The binder, an antibody Fv, covers a surface of ferrous iron transport protein A from Oscillospiraceae that combines an N-terminal loop rich in glycine and proline, hydrophobic side chains on the strands, parts of the helices and several lysines.

Target sequence: MWAEQSVTGRANPAPIGGVIPLAMADAGVEMQVMSVKGKEDTKRFLETLGFTKGSEVSVVNRMGGNVIVRVKESRVAISQSMAAKILCCGKE

Starting Fv: VH: QVQLQQSGAELMKPGASVKISCKATGYTFTNYFMEWVKQRPGHGLEWIGEILMEDGEAHYNEKFKGKATFTADKSSNTAYMQLSSLTSEDSAVYYCARDDYTSYSYFAYWGQGTSVTVSS VL: DIKMTQSPSSMYASLGERVTITCKASQDIGSLLNWFQQKPGKSPKTLIYRAKYLADGVPSRFSGSGSGQDYSLTISSLEYEDMGIYYCLQYYTDPYTFGSGTKLEIK

Here is the predicted structure of the unmutated complex.
């Protein structure tokens, strides 16, 4: 957890036009994927899970070293470092 | 407050390699990207690439593949960039930069720069 | 690669004058654009992030605007300390690319 116990609920929600890595998002905040960072293999992997530009996304919960994410119609578990590579903005 | 301290200036010969360090202080959080930027007189600024400190995964601008190699030591919150097979084209000031996600500011903190001079 | 066309490459302006610098991206970059100021001998300093948000500690005479492909940085009333080179940066897609810079000099 890159911020102590406050990561899951302590980062401010992204404002209109704000961009935040999915790893920093509060649970339950509806967002859209803006872009995915990382090596081509990493980008391709995240895209196969549904993390593509415009995809609706939200953090459901955090469990161990993983972030449970709703992306489009699916729930997936990804590591915090993978979630840091997904840049999101608010859906407003 | 986050500060980025880079290693000192380097005078190098062609064909050598150099390793530049960038230490972040004021915060121990490691799940962030460290960016690397090159500035040559008359050529502006070029993005070299980035490394996620938490897992050490690096991604490079295609122009710099084979030239630059990034590593990270998250226990000391220090990023490194190695430049190989130096030529006069590598003479530049090199910056590290870091995002600040709490203020939604990308490239928020810049190191002081490391001058690399390659002379014959 | 996204090309960032920055205009003008250099300019002279008087104290108190309104100054506008532009960047045009070769494609829509979703307002993922920063403006930086670099004074002689110094590292770049972030002025504006995400096209329009003023960074902490930056004077309110600086503002940013634009969307899509077209972006502007405005200094409402030029001061001596504003001399330097101004750069835009897109971070929408890699490789991230900078504009070529605008050198602002005071008459």
């Amino acid at each position: 957890m890159w911020a102590e116990q406050s990561v899951t609920g302590r980062a401010n929600p992204a404002p209109i036009g704000g961009v935040i890595p999915l790893a920093m998002a509060d649970a339950g905040v509806e967002m859209q994927v803006m872009s995915v960072k990382g090596k081509e293999d990493t980008k391709r992997f995240l895209e196969t899970l549904g993390f593509t530009k415009g995809s609706e996304v939200s953090v459901v919960n955090r469990m161990g070293g993983n972030v449970i994410v709703r992306v489009k119609e699916s729930r997936v578990a990804i590591s915090q470092s993978m979630a840091a590579k997904i840049l999101c903005c608010g859906k407003e | 407050q986050v500060q980025l301290q880079q290693s000192g200036a380097e005078l190098m010969k062609p064909g050598a390699s150099v390793k530049i360090s960038c230490k972040a202080t004021g915060y121990t959080f490691t799940n962030y990207f460290m960016e690397w930027v090159k500035q040559r007189p008359g050529h502006g600024l070029e993005w070299i690439g980035e490394i996620l400190m938490e897992d050490g995964e690096a991604h490079y601008n295609e122009k710099f593949k084979g030239k630059a190699t990034f590593t990270a030591d998250k226990s000391s919150n220090t990023a490194y960039m190695q430049l190989s097979s130096l030529t006069s084209e590598d003479s530049a000031v090199y910056y590290c930069a870091r995002d600040d996600y709490t203020s939604y500011s990308y490239f928020a903190y810049w190191g002081q720069g490391t001058s690399v001079t390659v002379s014959s | 690669d996204i090309k960032m066309t920055q205009s003008p490459s250099s300019m002279y302006a008087s104290l108190g004058e309104r100054v506008t610098i532009t960047c045009k991206a070769s494609q829509d970059i979703g307002s993922l654009l920063n403006w930086f100021q670099q004074k002689p001998g110094k590292s770049p300093k972030t002025l504006i992030y995400r096209a329009k948000y003023l960074a902490d500690g930056v004077p309110s005479r600086f503002s940013g605007s634009g969307s899509g492909q077209d972006y502007s940085l405005t200094i409402s009333s030029l001061e001596y300390e504003d001399m330097g080179i101004y750069y835009c940066l897109q971070y929408y897609t890699d490789p991230y690319t900078f504009g070529s810079g605008t050198k602002l000099e005071i008459k």

All structures and outcomes here are computed rather than measured, and changes in binding reflect how a structure prediction model rates each mutant's interface. Binder residues carry H: (heavy chain) or L: (light chain), target residues have no prefix, and numbering is sequential along each chain.

In the starting design, H:Glu35, H:Glu50 and H:Asp99 form salt bridges with Lys37, H:Asp55 and H:Glu57 with Lys85, and L:Asp94 with Lys43. CDR-H3 and CDR-L2 lie along the N-terminal loop. Each mutant is built on the current lead, the best design so far, and compared with it.

Mutant 1, H:Y104R + L:L32M, ranks about level with the starting design, which remains the current lead. In CDR-H3, H:Tyr104 hydrogen-bonds to the Pro13 backbone and rests against Ala14, Pro15 and Ile20. Arginine trades Pro13 and Pro15 for Gly18 and Val19, making a main-chain hydrogen bond with the latter. L:Met32 touches Met34 as leucine does, so the pair appears to exchange contacts for others of similar worth.

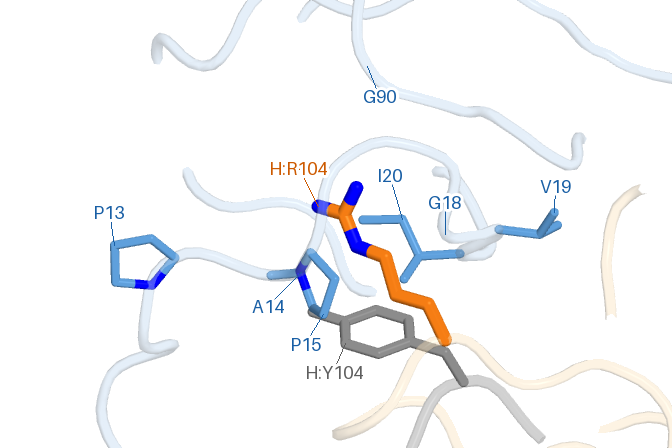
H:Y104R beside Pro13 to Pro15 and Gly18 to Ile20, with the old side chain gray, the new one orange and target residues blue. Throughout, dashed lines are the polar contacts of just the one model drawn; the description keeps to bonds found in a majority of the models.

Mutant 2, H:N31D + H:F33Y + H:Y104S, comes out behind in the prediction. The model cannot place it reliably, so only the old contacts offer clues. Serine is probably too small to cover the loop as H:Tyr104 does, but the other replacements also alter residues that touch the target: H:Asn31 bonds to the Gln80 backbone, and H:Phe33 lies against Lys37 and Lys85.

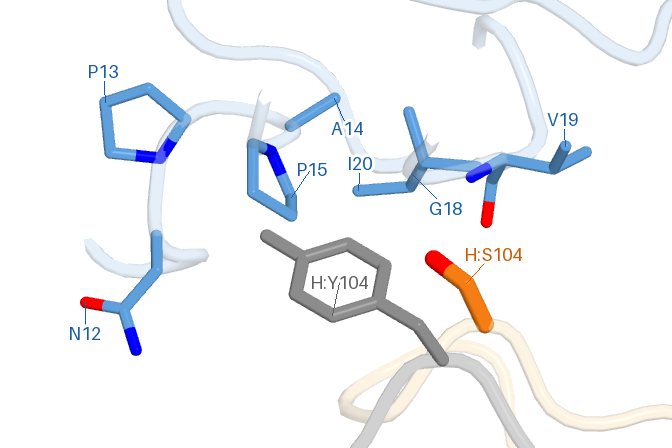
H:Y104S laid onto the current lead's pose, near Pro13, Ala14, Pro15 and Ile20.

Mutant 3, H:F33L + H:D99Q + L:R50K, ranks far worse, and its pose is uncertain. Glutamine removes a negative charge beside Lys37, while leucine removes the ring next to that same lysine. L:Lys50 keeps its charge but may not reproduce arginine's hydrogen bond to the Gly17 backbone. Any of these could contribute.

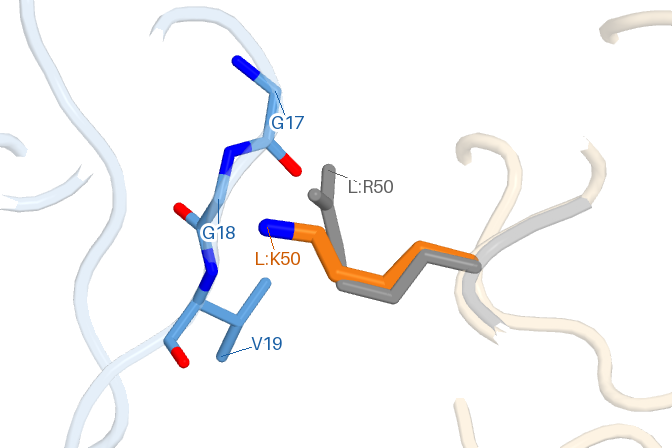
L:R50K laid onto the current lead's pose, beside Gly17, Gly18 and Val19.

With H:Y27L + L:Y96Q, mutant 4 is less likely to bind, by the model. H:Tyr27 has no stable contact with the target, L:Tyr96 only grazes Lys37, and no dependable pose emerges. The contacts do not explain the loss, though either ring might help support the binding loops.

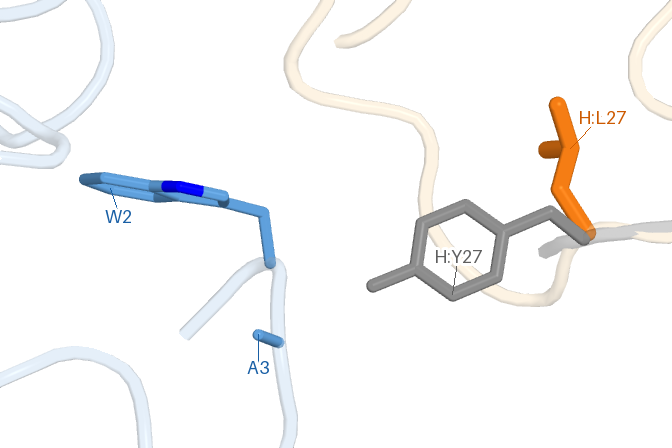
H:Y27L laid onto the current lead's pose, with Trp2 and Ala3.

Mutant 5, H:N31P + H:E57R + H:Y101G, is predicted to destabilize the complex greatly and cannot be positioned with confidence. H:Glu57 in CDR-H2 normally pairs with Lys85, hydrogen-bonds to Thr42 and lies against Lys39, so an arginine there would plausibly be repelled. Proline also constrains CDR-H1, and glycine removes the ring that covers Pro21 and Met24.

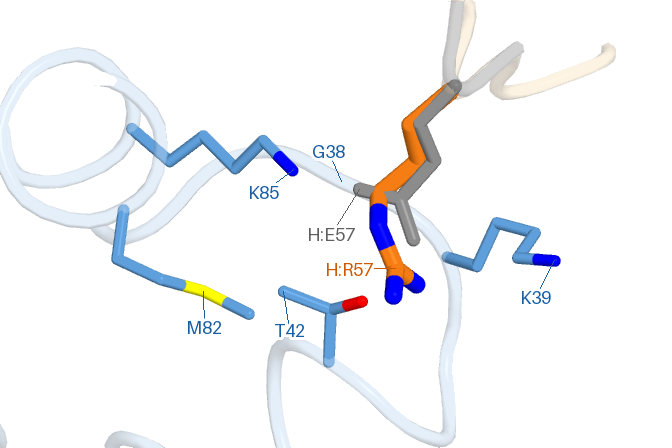
H:E57R laid onto the current lead's pose, among Lys39, Thr42 and Lys85.

Mutant 6, L:G30D + L:L32F, ranks better and becomes the current lead. Both replacements are in CDR-L1, where phenylalanine takes over leucine's contact with Met34 and L:Asp30 finds no steady partner. The pose shifts, and L:Tyr53 now meets Ile16. The gain could come from this reseating or from added negative charge facing a lysine-rich surface, and neither replacement can be credited alone.

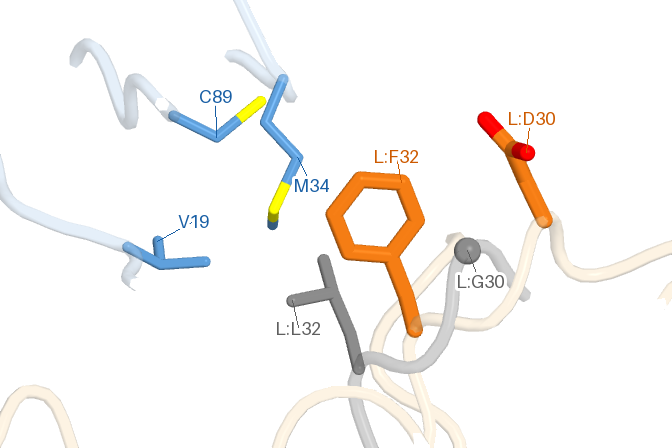
L:G30D + L:L32F, with Val19, Met34 and Cys89.

Mutant 7, H:D55E + H:H59Q + L:Y92Q, falls far behind in the prediction and has no trustworthy pose. H:Asp55 reaches both Ser81 and Lys85, and glutamate, with the same charge on a longer chain, may overshoot. The loss of the H:His59 ring against Gly38 could matter too, whereas L:Tyr92 only brushes Lys53 in the current lead.

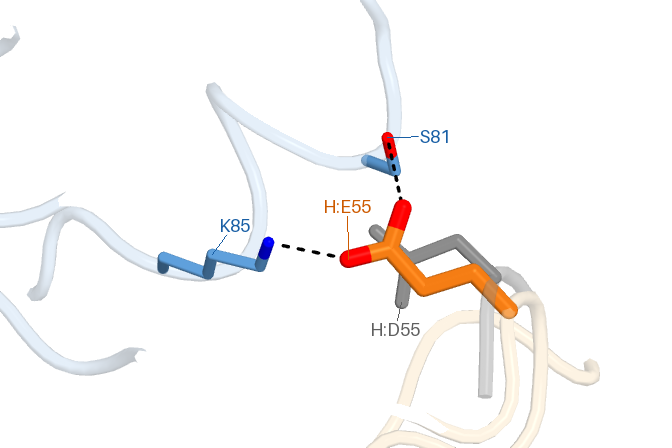
H:D55E beside Ser81 and Lys85.

Mutant 8, H:N31D + H:F33W + L:F32L, ranks worse. H:Asp31 loses the hydrogen bond to the Gln80 backbone and makes only glancing contacts. H:Trp33 stays on Lys37 and bonds to the Ala84 backbone but leaves Lys85, while L:Leu32 still meets Met34. The links from H:Glu57 to Thr42 and from L:Asp94 to Lys43 also disappear, suggesting that the new bond does not repay the polar contacts lost.

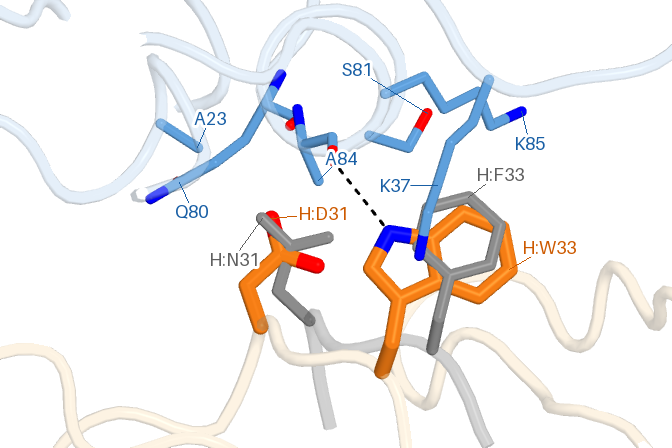
H:N31D + H:F33W, with Lys37, Gln80, Ala84 and Lys85.

H:L52F + H:Y106N + L:Y92F, mutant 9, is predicted to destabilize the complex. H:Phe52 touches Ser81, Ala84 and Lys85 as leucine does, but H:Asp55 loses Ser81 and H:Asn31 its bond to Gln80, perhaps through crowding. H:Tyr106, which in the current lead hydrogen-bonds to Lys37 and covers Leu87, becomes an asparagine that scarcely reaches Val19. Closer contact between L:Phe92 and Lys53 evidently does not compensate.

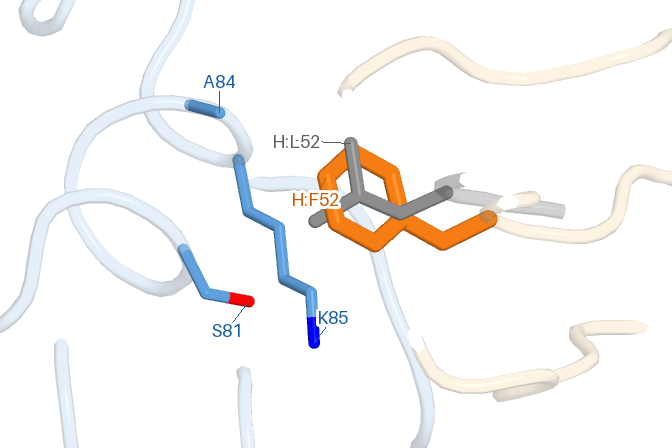
H:L52F against Ser81, Ala84 and Lys85.

Mutant 10, H:N31Q + H:Y101E + H:Y104H, comes out ahead in the prediction, and all three replacements are carried forward. H:Gln31 exchanges the Gln80 bond for contact with Ala23, Met24 and Ala84. H:Glu101 lets go of Pro21 and Met24, but H:Tyr32 now covers them. H:His104 lies along Gly18 to Ile20 and pairs backbone to backbone with Val19. Elsewhere, H:Glu57 gains a bond to the Lys39 backbone as H:Asp55 loses its bond to Ser81. A closer fit around Met24 may help, since the Val19 pairing also appears in mutant 1 without a gain.

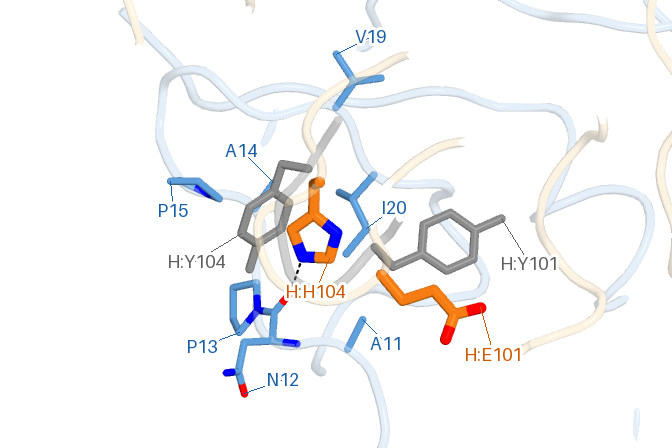
H:Y101E + H:Y104H, with Ala11 to Pro15, Val19 and Ile20.

By the model, mutant 11, H:F33L + H:S103N + H:Y106F, is far less likely to bind. H:Phe106 keeps its hydrophobic contacts but lacks the hydroxyl that bonds to Lys37. H:Leu33 swaps Lys85 for Leu87, and H:Asn103 has no lasting contact. Lys37 loses H:Glu35 and engages L:Asp94 and L:Tyr96 instead, which may be a poorer setting for its charge.

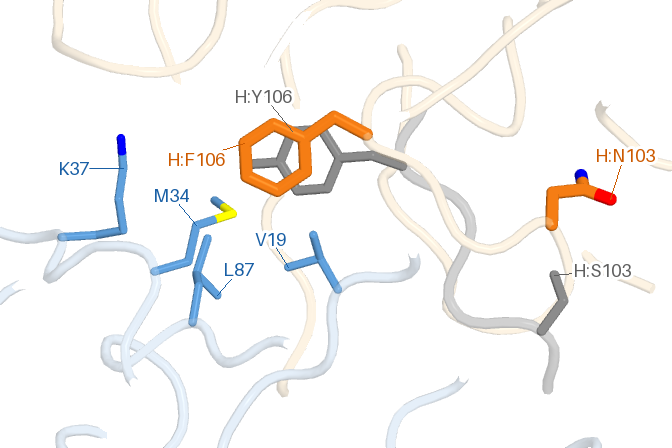
H:S103N + H:Y106F, with Val19, Met34, Lys37 and Leu87.

Mutant 12, H:F33Y + H:L52V + L:Y92E, ranks far worse. Much of it looks favorable: H:Tyr33 touches more of the target and bonds to the Ala84 backbone, and L:Glu92 forms a salt bridge with Lys53. The shorter H:Val52, however, gives up Ser81 and Ala84. That gap, or the cost of burying a hydroxyl, may outweigh the additions, though the contacts only partly explain so large a drop.

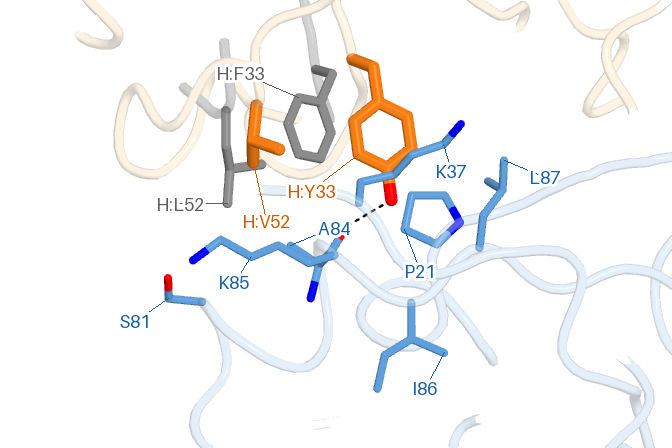
H:F33Y + H:L52V, with Pro21, Lys37, Ser81, Ala84, Lys85 and Leu87.

For mutant 13, L:R50H + L:Y91H + L:Y96F, the prediction is a strongly destabilized complex with no reliable pose. In the current lead, L:Arg50 touches Gly17 and forms a salt bridge with the target's Glu92, which a shorter, mostly neutral histidine is unlikely to keep. L:His91 offers Met34 a smaller, more polar ring, and L:Phe96 lacks a hydroxyl near Lys37.

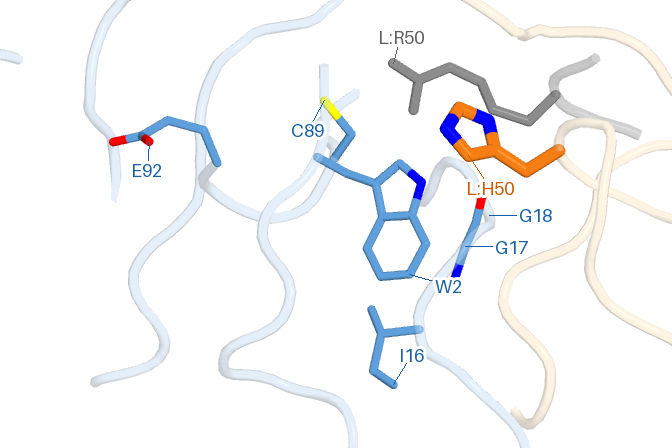
L:R50H near Ile16, Gly17, Gly18, Cys89 and Glu92.

Mutant 14, H:D55E + L:Y96R, comes out far behind, and its predicted placement is unclear. Arginine puts a positive charge close to Lys37, where repulsion is plausible. H:D55E again accompanies a large loss, as in mutant 7, although neither mutant isolates it.

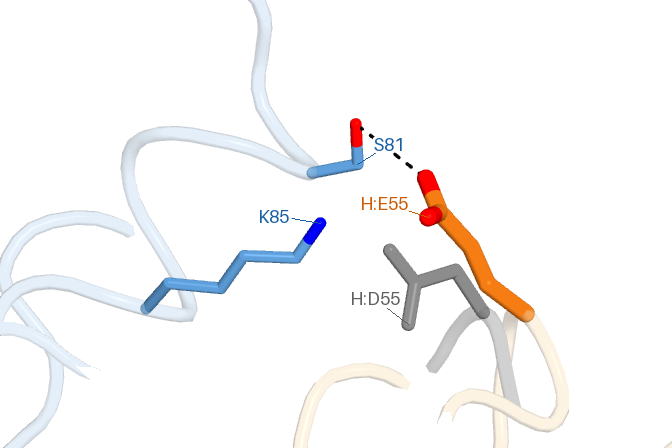
H:D55E, shown with Ser81 and Lys85.

H:A58S + L:Y91W makes mutant 15 rank far worse. H:Ala58 hardly reaches Lys39, and serine makes no steady contact. In CDR-L3, L:Trp91 meets Val19 in place of Met34. H:Glu35 loses Lys37 and H:Glu57 its bond to Thr42, while L:Asp30 gains Lys53 and L:Tyr96 bonds to Lys37. As in mutant 11, a disturbed site around Lys37 is a possible cause.

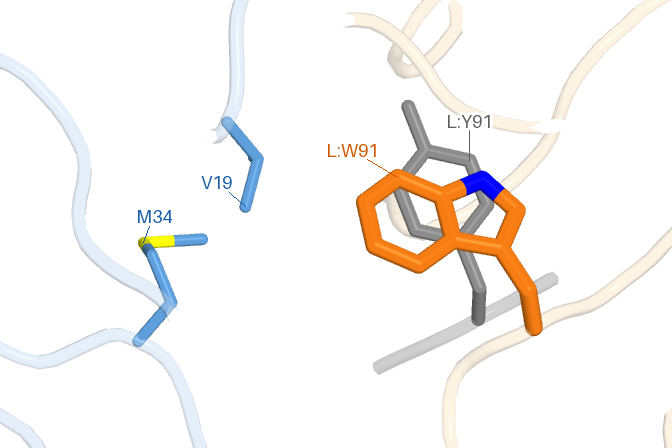
L:Y91W with Val19 and Met34.

Mutant 16, H:F29M + H:E50Y + L:Y91E, is much less likely to bind, by the model. H:Met29 preserves the contact with Met24. H:Tyr50 bonds to the Gly38 backbone but cannot replace glutamate's salt bridge with Lys37, and L:Glu91 abandons Met34. H:Tyr106 also loses its hold on Lys37 and Leu87, so both charge pairing and hydrophobic cover seem to suffer.

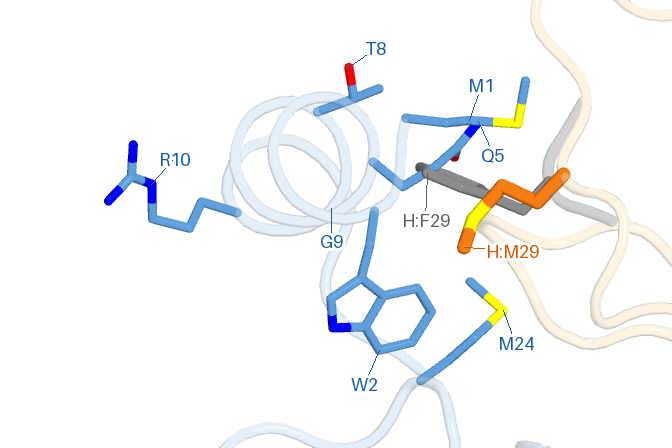
H:F29M with Met24 and N-terminal residues including Trp2, Gln5 and Arg10.

Mutant 17, H:Q31R + L:Y49S + L:Y92W, is predicted to destabilize the complex severely, and its pose is unresolved. Arginine brings bulk and charge to the nonpolar patch of Ala23, Met24 and Ala84. Serine removes a framework ring that rests on Gly17, and tryptophan may crowd Lys53. Their effects cannot be separated.

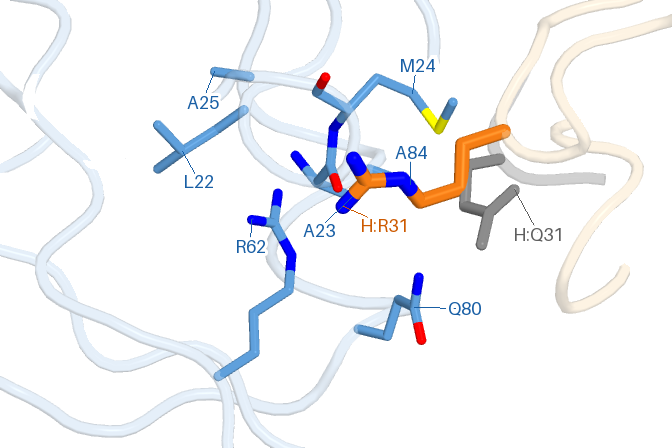
H:Q31R laid onto the current lead's pose, near Ala23, Met24, Gln80 and Ala84.

Mutant 18, H:E50D + H:F107L + L:F32L, ranks better and becomes the current lead. H:Asp50 keeps the salt bridge with Lys37 without pressing against the lysine. L:Leu32, the starting residue, retains Met34, and neither residue at H:107 steadily touches the target. H:Asp55 regains its bond to Ser81, L:Arg50 bonds to the Gly17 backbone and L:Tyr49 reaches Gly18, while the bonds from H:Tyr106 to Lys37 and from L:Tyr92 to Lys53 lapse. The smaller side chains may let the Fv settle more comfortably.

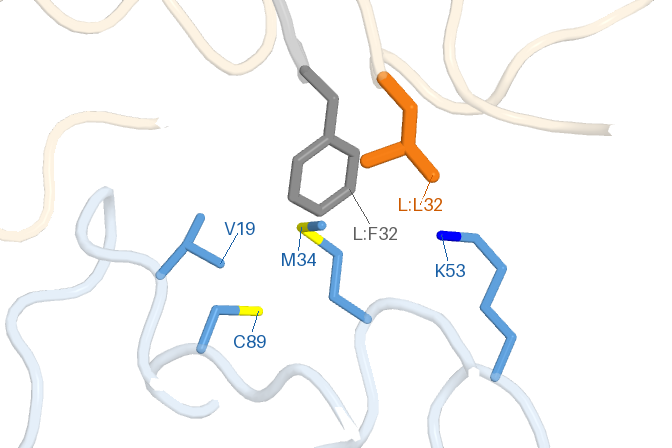
L:F32L with Val19, Met34, Lys53 and Cys89.

Mutant 18 is the best design overall and ranks far better than the start, with a confidently predicted interface. Its net replacements are H:N31Q + H:E50D + H:Y101E + H:Y104H + H:F107L + L:G30D.

Final Fv: VH: QVQLQQSGAELMKPGASVKISCKATGYTFTQYFMEWVKQRPGHGLEWIGDILMEDGEAHYNEKFKGKATFTADKSSNTAYMQLSSLTSEDSAVYYCARDDETSHSYLAYWGQGTSVTVSS VL: DIKMTQSPSSMYASLGERVTITCKASQDIDSLLNWFQQKPGKSPKTLIYRAKYLADGVPSRFSGSGSGQDYSLTISSLEYEDMGIYYCLQYYTDPYTFGSGTKLEIK

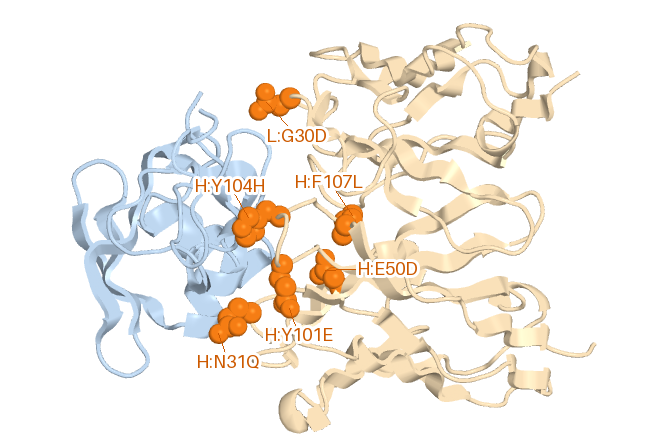
The final complex, with the target pale blue, the binder pale orange and the side chains that differ from the start as orange spheres.

Against this target, the predictions favor acidic side chains facing the lysines: H:Glu35 and H:Asp50 at Lys37, H:Asp55 and H:Glu57 at Lys85, L:Asp94 at Lys43 and L:Asp30 at Lys53. Reach seems to matter along with charge, as the best design has the shorter aspartate at both H:50 and H:55.

Around those pairs, they favor close nonpolar contact, with H:Phe33 against Lys37 and Lys85, H:Leu52 at Ala84, H:Tyr106 over Val19 and Leu87, and leucine or phenylalanine at L:32 on Met34. Uncharged H:Gln31 joins H:Phe29 and H:Tyr32 around Met24. The N-terminal loop is held through its backbone by H:His104 and L:Arg50, with L:Tyr49 and L:Tyr53 lying alongside.

Because every mutant combines replacements, the cautions are inferences. The predictions disfavor combinations that remove an acid or add a positive charge near Lys37 or Lys85, replace H:Phe33, L:Arg50, L:Tyr91 or L:Tyr96, resize H:Leu52, lengthen H:Asp55 or give up the tyrosine at H:106, even when a new hydrogen bond or salt bridge appears in exchange.